Designing a minibinder against a Microbacterium DUF3263 protein

The target was a DUF3263 domain-containing protein from Microbacterium, possibly a single domain of the full protein.

Target sequence: MAELKAPALLDFEARWGHHTGAKELAIMDDLDMRPARYYQLLTRAARSLDGIAHDPMTCRRVRDETATAA

Its site was mostly helical, with loops at the edges. The binder, a 92-residue miniprotein, met it chiefly through helices 1 and 4.

Starting binder sequence: SLEMIEMFIDDLKDENPDISDETASALKSAIKAVHSASSSSSSKVRKAAFKKLKNALKLLEGNPDAAATIVLYVLKKFGRNADEIQEVLRSN

Predicted starting complex, target first:
């Protein structure tokens, strides 16, 4: 099925936050994806125009958290 | 759990074919070290593990999306240590 769009990924991240066991189960059961795919898509969503327009604060937080990777 | 860390890296490697077996092994070892050190009362033990993660992430200089994905996962998973991990990752 088609990938989740940036708004949906950002809403999920805003709701869950820390990667607990409960979040891991929710990613797999509710989003039907593996955690590695989820975080990869979230990283991209936080840099996307649609994502920033939807939830600029969550996007900013994700970008700040990942800034040290580059 | 340690098994979940291994599965995360295996899944990431499936999404990113440029990640070599050697790089995946280094990343698994580093994140497992972070997991083991996260509950330690010793700042020296924690920072040594976080430095190991920093060094493993340098193997992904050619794939910044994969590196960012790992950093995000680790900071969200080890949230109590997130500030200290970020300090080490940002250091030169």

Binder helix 1 lay against target residues R34 to Y39. Helix 4 reached across the target's Y39, Q40 and L42, the stretch from R61 to A69, and the loop carrying H18 and H19.

Every structure and binding outcome here came from computation, and none was measured. Each round made substitutions in the template, the best design up to that point, and was judged against it.

Round 1. We began in binder helix 1 with F8->V. The phenylalanine had rested on target P35, A36 and Y39. Predicted binding was sharply reduced, and the variant had no reliable placement on the target. A short, branched valine probably could not cover the surface that the ring had spanned.

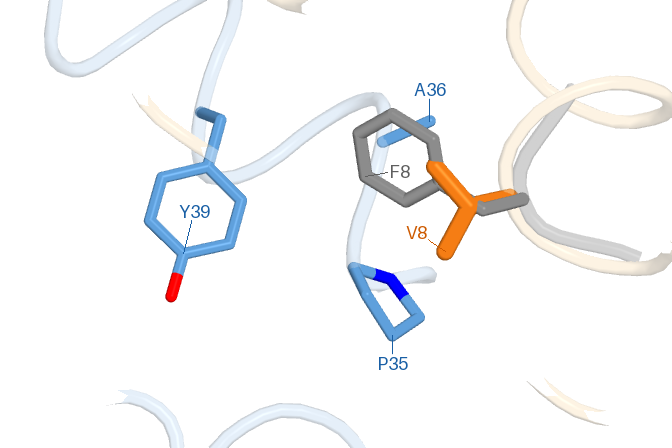
F8->V beside target P35, A36 and Y39, with the old side chain gray, the new one orange and target residues blue. Only one of the repeated predictions is pictured each time, with dashes for its possible hydrogen bonds; the text follows the consensus of the predictions, so the two can differ.

Round 2. Two substitutions came together, M7->I in helix 1 and Y73->N in helix 4. M7 had only grazed target R34, while Y73 lay against target H19 and Y39. The modelled interface deteriorated severely, leaving no well-defined complex. Losing the aromatic ring was the likelier cause, though the pair could not be separated.

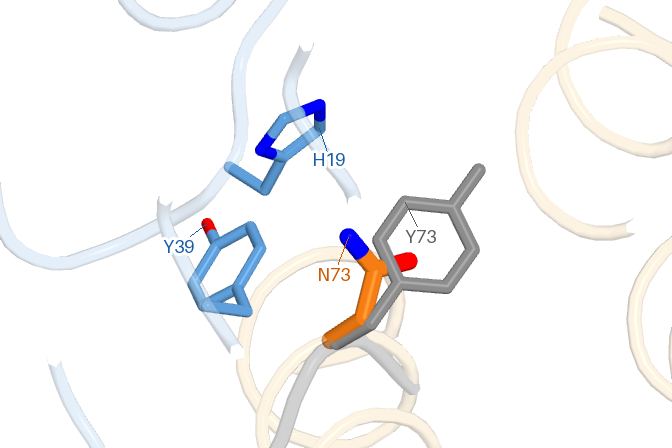
Y73->N, overlaid on the template's pose, with target H19 and Y39.

Round 3. L89->E replaced a helix 5 leucine that touched target T68. This was predicted to destabilize the complex greatly. The glutamate still reached T68, while binder R90 lost that contact and binder K77 met target H19. These small shifts hardly explained the loss; the new charge may have been unwelcome near the target's acidic D64 and E65.

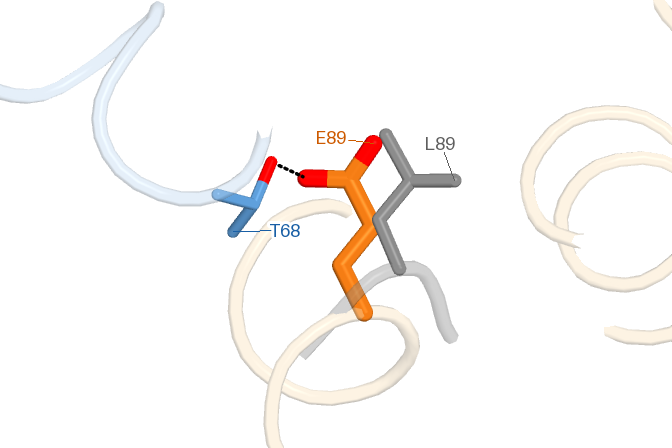
L89->E next to target T68.

Round 4. Y73->M exchanged the binder's ring against target H19 and Y39 for a flexible, nonpolar chain. Predicted binding fell steeply, and no dependable binding mode emerged. Hydrophobicity alone was apparently insufficient where a flat ring had met two aromatic partners.

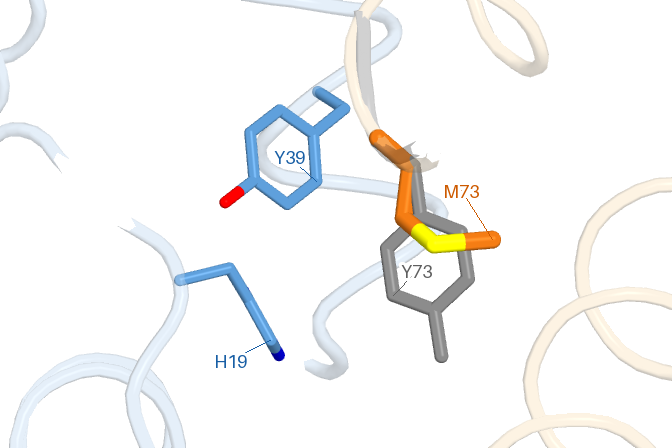
Y73->M with target H19 and Y39.

Round 5. V71->R lengthened a helix 4 side chain that had contacted target A69. Predicted binding was essentially unchanged, so the template kept valine. The arginine lay along target T66 and T68 and hydrogen-bonded to the backbone of A67, while binder R90 lost touch with T68. The new contacts may simply have offset the old.

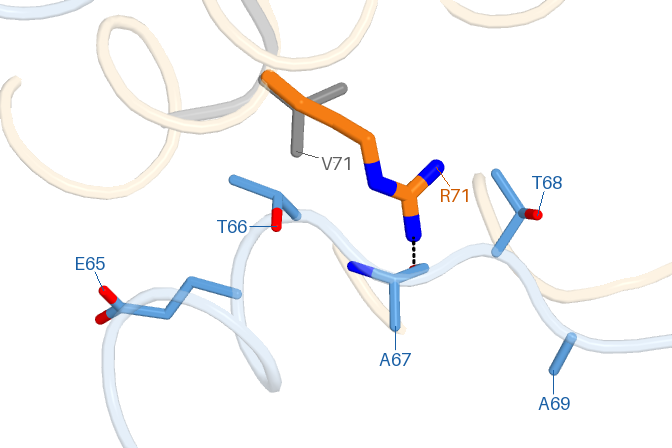
V71->R alongside target residues E65 to A69.

Round 6. Y73->D put a short acid in place of the binder tyrosine that leaned on target H19 and Y39. The substitution was predicted to diminish binding drastically, and the binder's position became uncertain. Aspartate offered no ring, and its charge would probably be costly to bury.

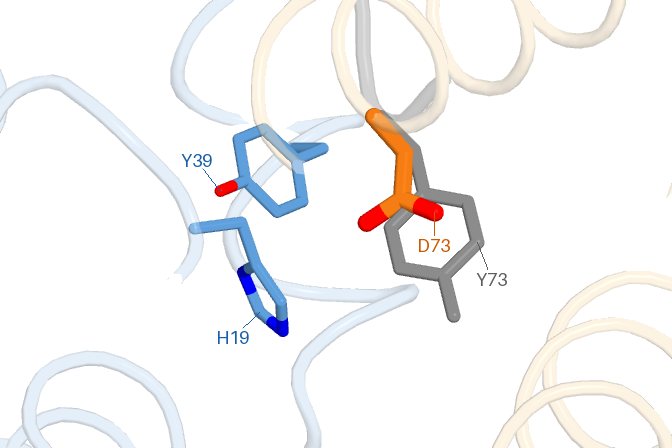
Y73->D, superimposed on the template's pose, with target H19 and Y39.

Round 7. Next came K76->I in helix 4. The lysine had formed salt bridges with target E13 and E65, close to the like charge of R61. It also touched H18 and H19 and shared a backbone hydrogen bond with H19. The modelled interface deteriorated badly. Isoleucine contacted target K23 and Y39 instead, and although binder K77 paired with target E24, binder F8 and L72 both lost packing. A branched, nonpolar residue seemed to unsettle this polar pocket and the contacts around it.

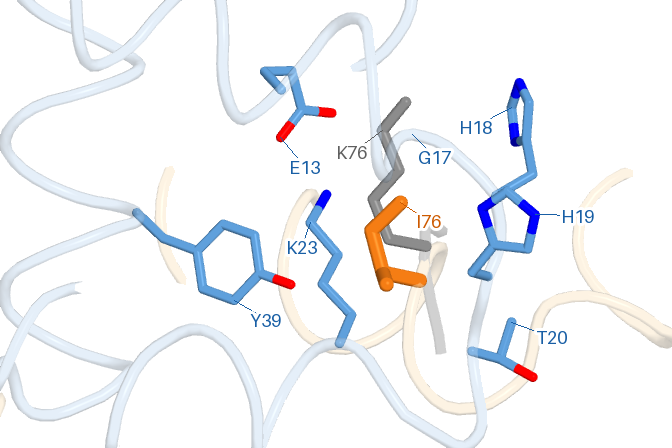
K76->I among target E13, G17, H18, H19, T20, K23 and Y39.

Round 8. G79->A added a methyl group in helix 5, where glycine had scarcely reached target H18. Predicted binding was improved, and this variant became the template. The alanine settled against H18, and binder K77 gained a contact with target H19. The methyl probably filled a small gap, and alanine's preference for helices may also have helped.

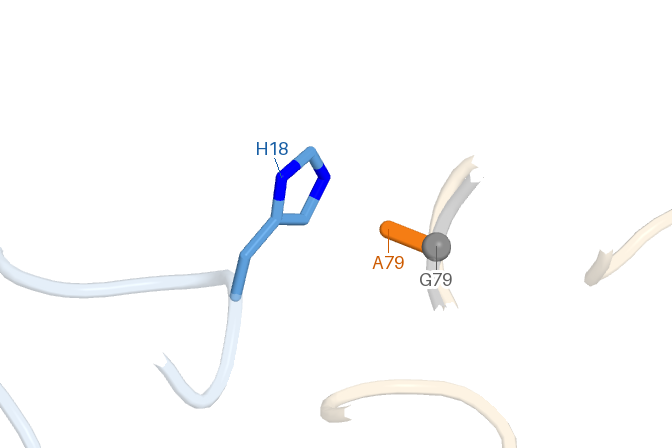
G79->A beside target H18.

Round 9. T69->V and L72->E both fell in helix 4. T69 had contacted target Y39 and Q40, and L72 had nestled among target Y39, L42, V62, E65 and T66. Together they were predicted to destabilize the complex severely, and no trustworthy pose remained. A charge in the leucine's largely nonpolar pocket was the obvious suspect, but neither substitution was tested alone.

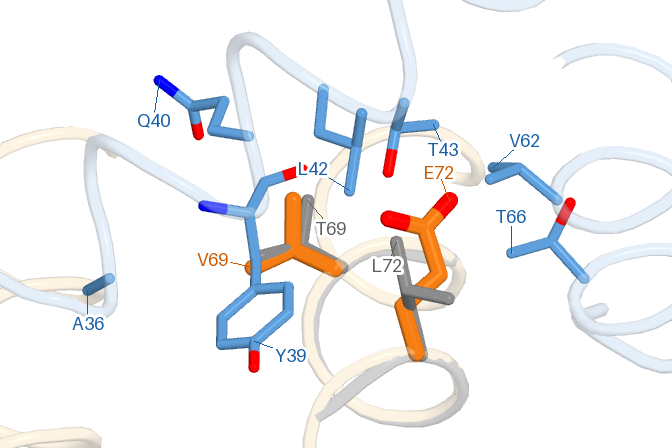
L72->E and T69->V, laid onto the template's pose, with target A36, Y39, Q40, L42, T43, V62 and T66.

Round 10. In helix 1, M7->R was combined with E15->F. M7 had brushed target R34, and E15 had made a salt bridge with target R37. The modelled interface improved, and both substitutions entered the template. R7 made no lasting contact, whereas F15 spread over target R34, A36 and R37. Binder D65 gained a hydrogen bond to target Q40 as N16 lost its own; binder L72 reached target T43, and K76 left Y39. A ring lying on arginine side chains plausibly outweighed an exposed salt bridge, though the gain belonged to the pair.

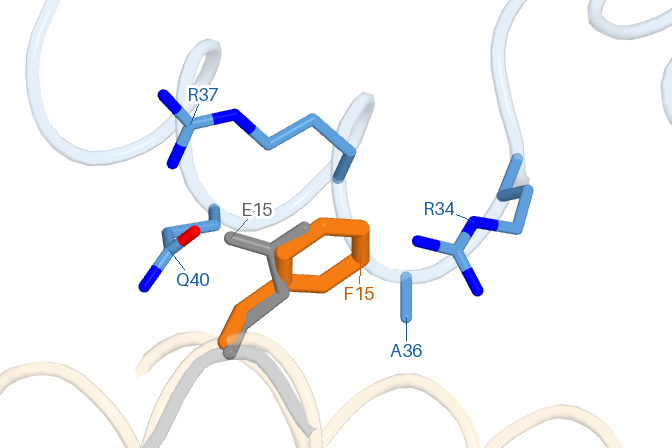
E15->F with target R34, A36, R37 and Q40.

Round 11. F8->W and A68->V enlarged two binder side chains. F8 had sat on target P35, A36 and Y39, and A68, in helix 4, on target T43 and T66. Predicted binding dropped sharply, with no convincing arrangement of the two proteins. Either larger residue might have crowded a close fit.

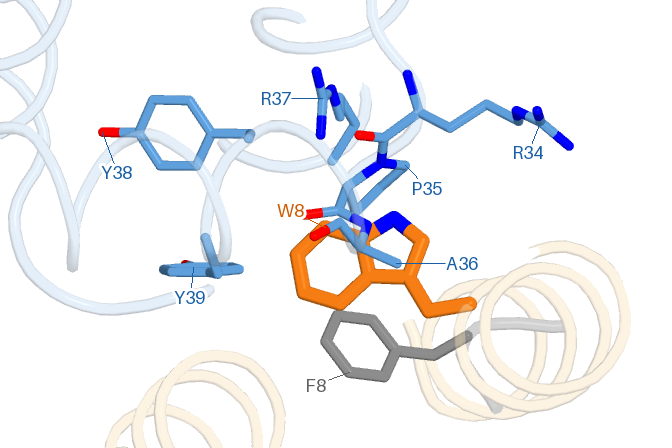
F8->W, overlaid on the template's pose, with target residues R34 to Y39.

Round 12. M4->R altered a helix 1 methionine resting against target E24. The modelled interface held about steady, and methionine stayed. Arginine kept the contact and added a salt bridge to E24, while binder A67 touched target A69. An ion pair at the rim, competing with water, was probably worth little.

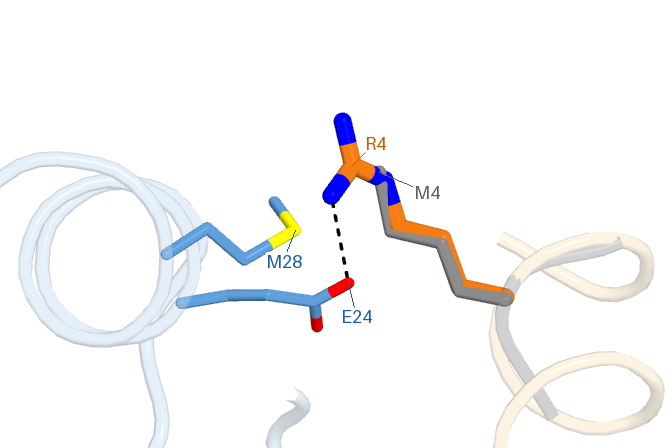
M4->R near target E24 and M28.

Round 13. K76->N shortened the binder lysine that bridged target E13 and E65 and held H19 through packing and a backbone hydrogen bond. Predicted binding was about the same, and the template was retained. Asparagine lost the salt bridges but preserved the backbone bond and made hydrogen bonds to target R61 and E65. Unlike isoleucine, a neutral polar group could apparently satisfy this pocket.

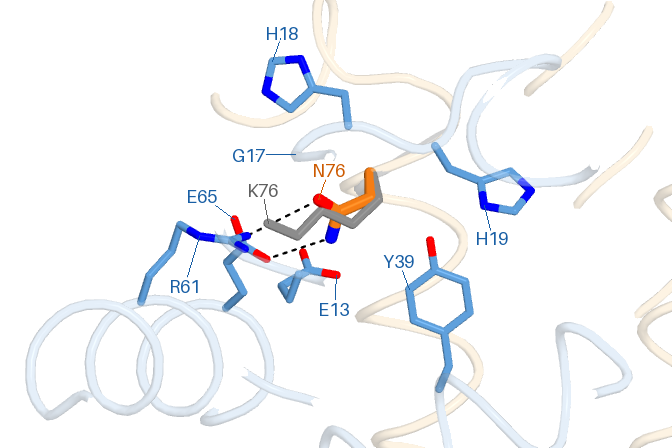
K76->N among target E13, G17, H18, H19, Y39, R61 and E65.

Round 14. K76->R replaced the same lysine, with its links to target E13, E65 and H19. This was predicted to boost binding, and arginine was carried forward. It kept those links and added packing on target Y39, despite the nearby positive charges of K23 and R61. Binder R90 gained a hydrogen bond to the backbone of target D64, while L72 lost contact with E65. The broad guanidinium group likely served both the acids and the aromatic ring.

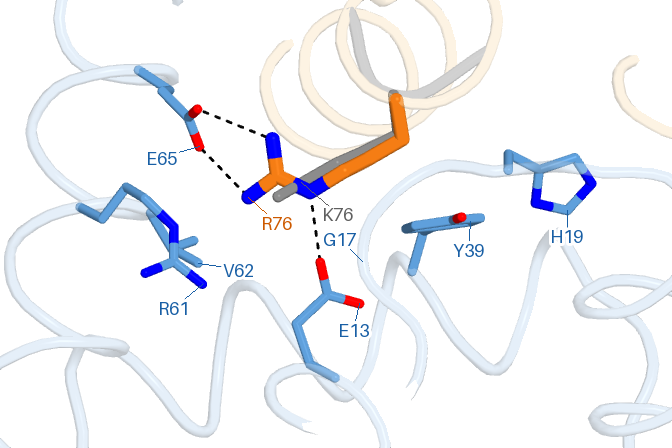
K76->R with target E13, G17, H19, Y39, R61, V62 and E65.

Round 15. N16->H changed a binder loop residue that by now made only glancing contact with target Q40. Predicted binding hardly moved, so asparagine remained. Histidine hydrogen-bonded to Q40, and binder F15 also reached that residue. With binder D65 already bonded to Q40, another partner may have added little.

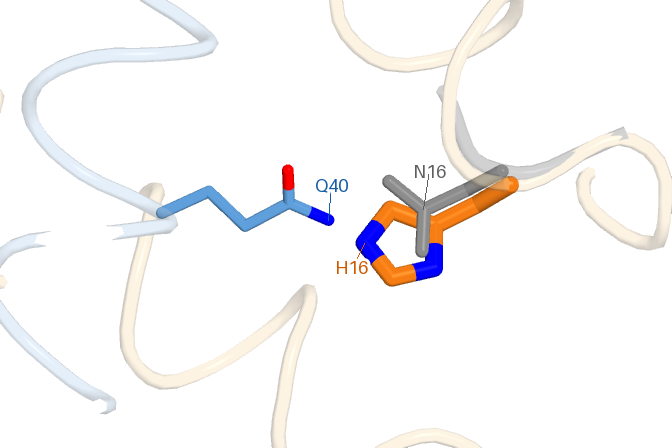
N16->H beside target Q40.

Round 16. F8->Y and F15->W modified two rings on helix 1. F8 had covered target P35, A36 and Y39, and F15 target R34, A36 and R37. The pair was predicted to diminish binding greatly. Y8 kept the same partners, but W15 held only R37. Binder D14 lost its salt bridge to target R34, binder R7 came up against that like charge, and R90 lost its bond to target D64. A poor fit for tryptophan could explain this, though the tyrosine hydroxyl might also have contributed.

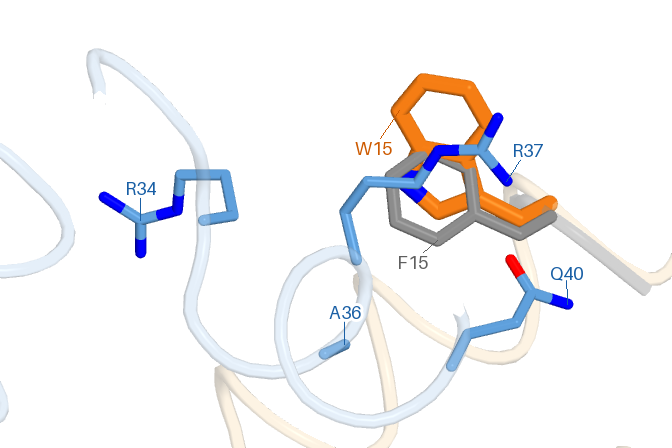
F15->W with target R34, A36, R37 and Q40.

Round 17. L89->I swapped isomers in helix 5, where leucine now only skimmed target T68. Predicted binding was effectively unchanged, and leucine was kept. Isoleucine touched T68 just as lightly. Set beside the glutamate result, this suggested that nonpolar character mattered more than exact shape, perhaps for the binder's own fold.

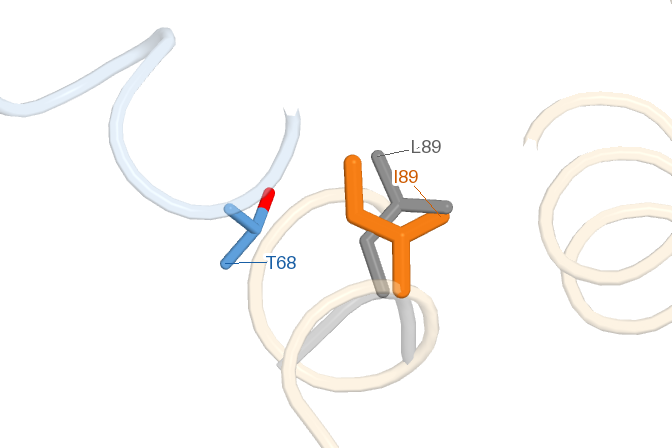
L89->I next to target T68.

Round 18. R90->Q removed a charge from helix 5. The arginine had touched target T68 and hydrogen-bonded to the backbone of D64. The modelled interface neither improved nor deteriorated appreciably, and the template stood. Glutamine kept both interactions and also bonded to the backbone of target E65, so a neutral donor seemed sufficient.

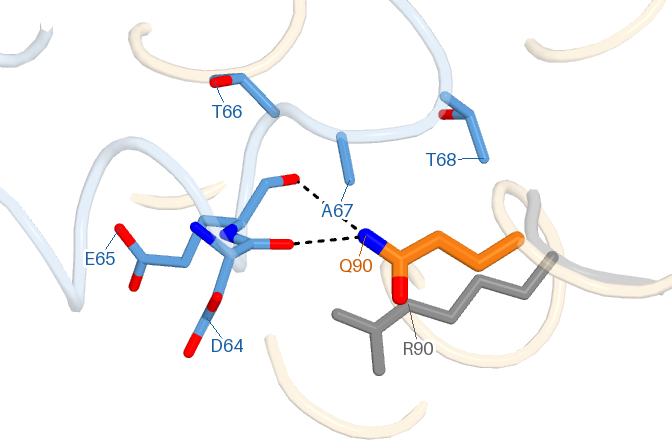
R90->Q alongside target residues D64 to T68.

Round 19. Y73->V placed a small, branched residue where the binder's tyrosine met target H19 and Y39. It was predicted to destabilize the complex profoundly, and the binder found no clear resting place. As with methionine and aspartate, the missing ring was the likely reason.

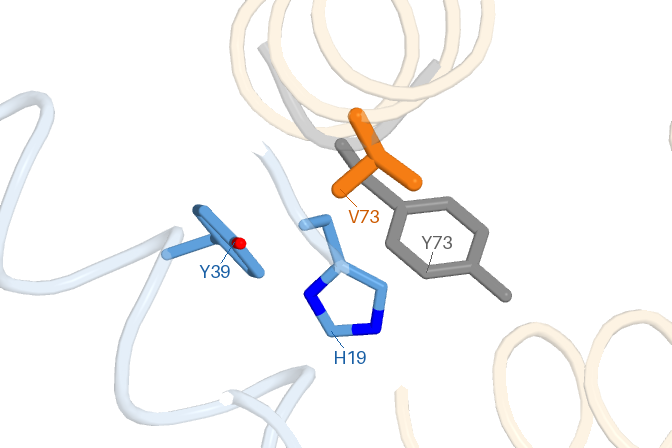
Y73->V with target H19 and Y39.

The best design overall came from round 14 and carried M7->R, E15->F, K76->R and G79->A. Its interface was modelled with confidence, and its predicted binding was far better than the starting design's.

Final binder sequence: SLEMIERFIDDLKDFNPDISDETASALKSAIKAVHSASSSSSSKVRKAAFKKLKNALKLLEGNPDAAATIVLYVLRKFARNADEIQEVLRSN

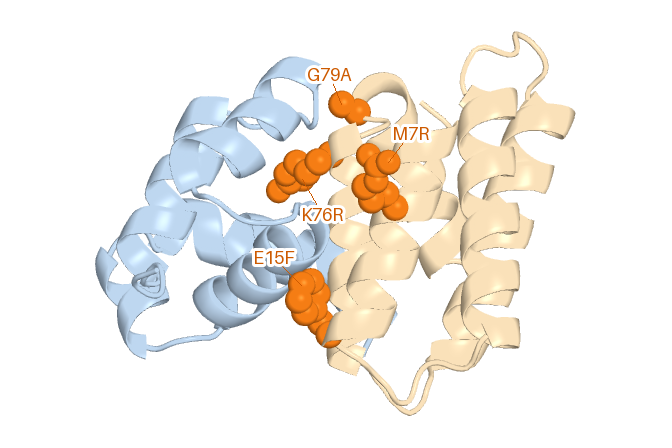
The final complex, with the target pale blue, the binder pale orange and side chains that differ from the start as orange spheres.

So what did this target want? The predictions favored a nonpolar, aromatic center around its Y39, supplied by binder F8, L72 and Y73. Every variant that altered one of these fared much worse, although L72 was changed only in a pair. Phenylalanine at binder position 15, adopted together with R7, extended that surface over target R34, A36 and R37, beside the salt bridges from binder D11 and D14 to R34.

At binder position 76, the predictions favored a polar residue that preserved the backbone bond to target H19, preferably an arginine reaching E13, E65 and Y39. They also preferred alanine to glycine at 79, against target H18. Binder positions 4, 16, 71 and 90 tolerated the polar replacements tried, but extra hydrogen bonds or salt bridges there brought no clear predicted gain.

The predictions argued against losing the rings at binder positions 8 and 73, against isoleucine at 76, and against glutamate at 89. On the weaker evidence of paired substitutions, they also discouraged a charge at 72 and added bulk at 8, 15 or 68.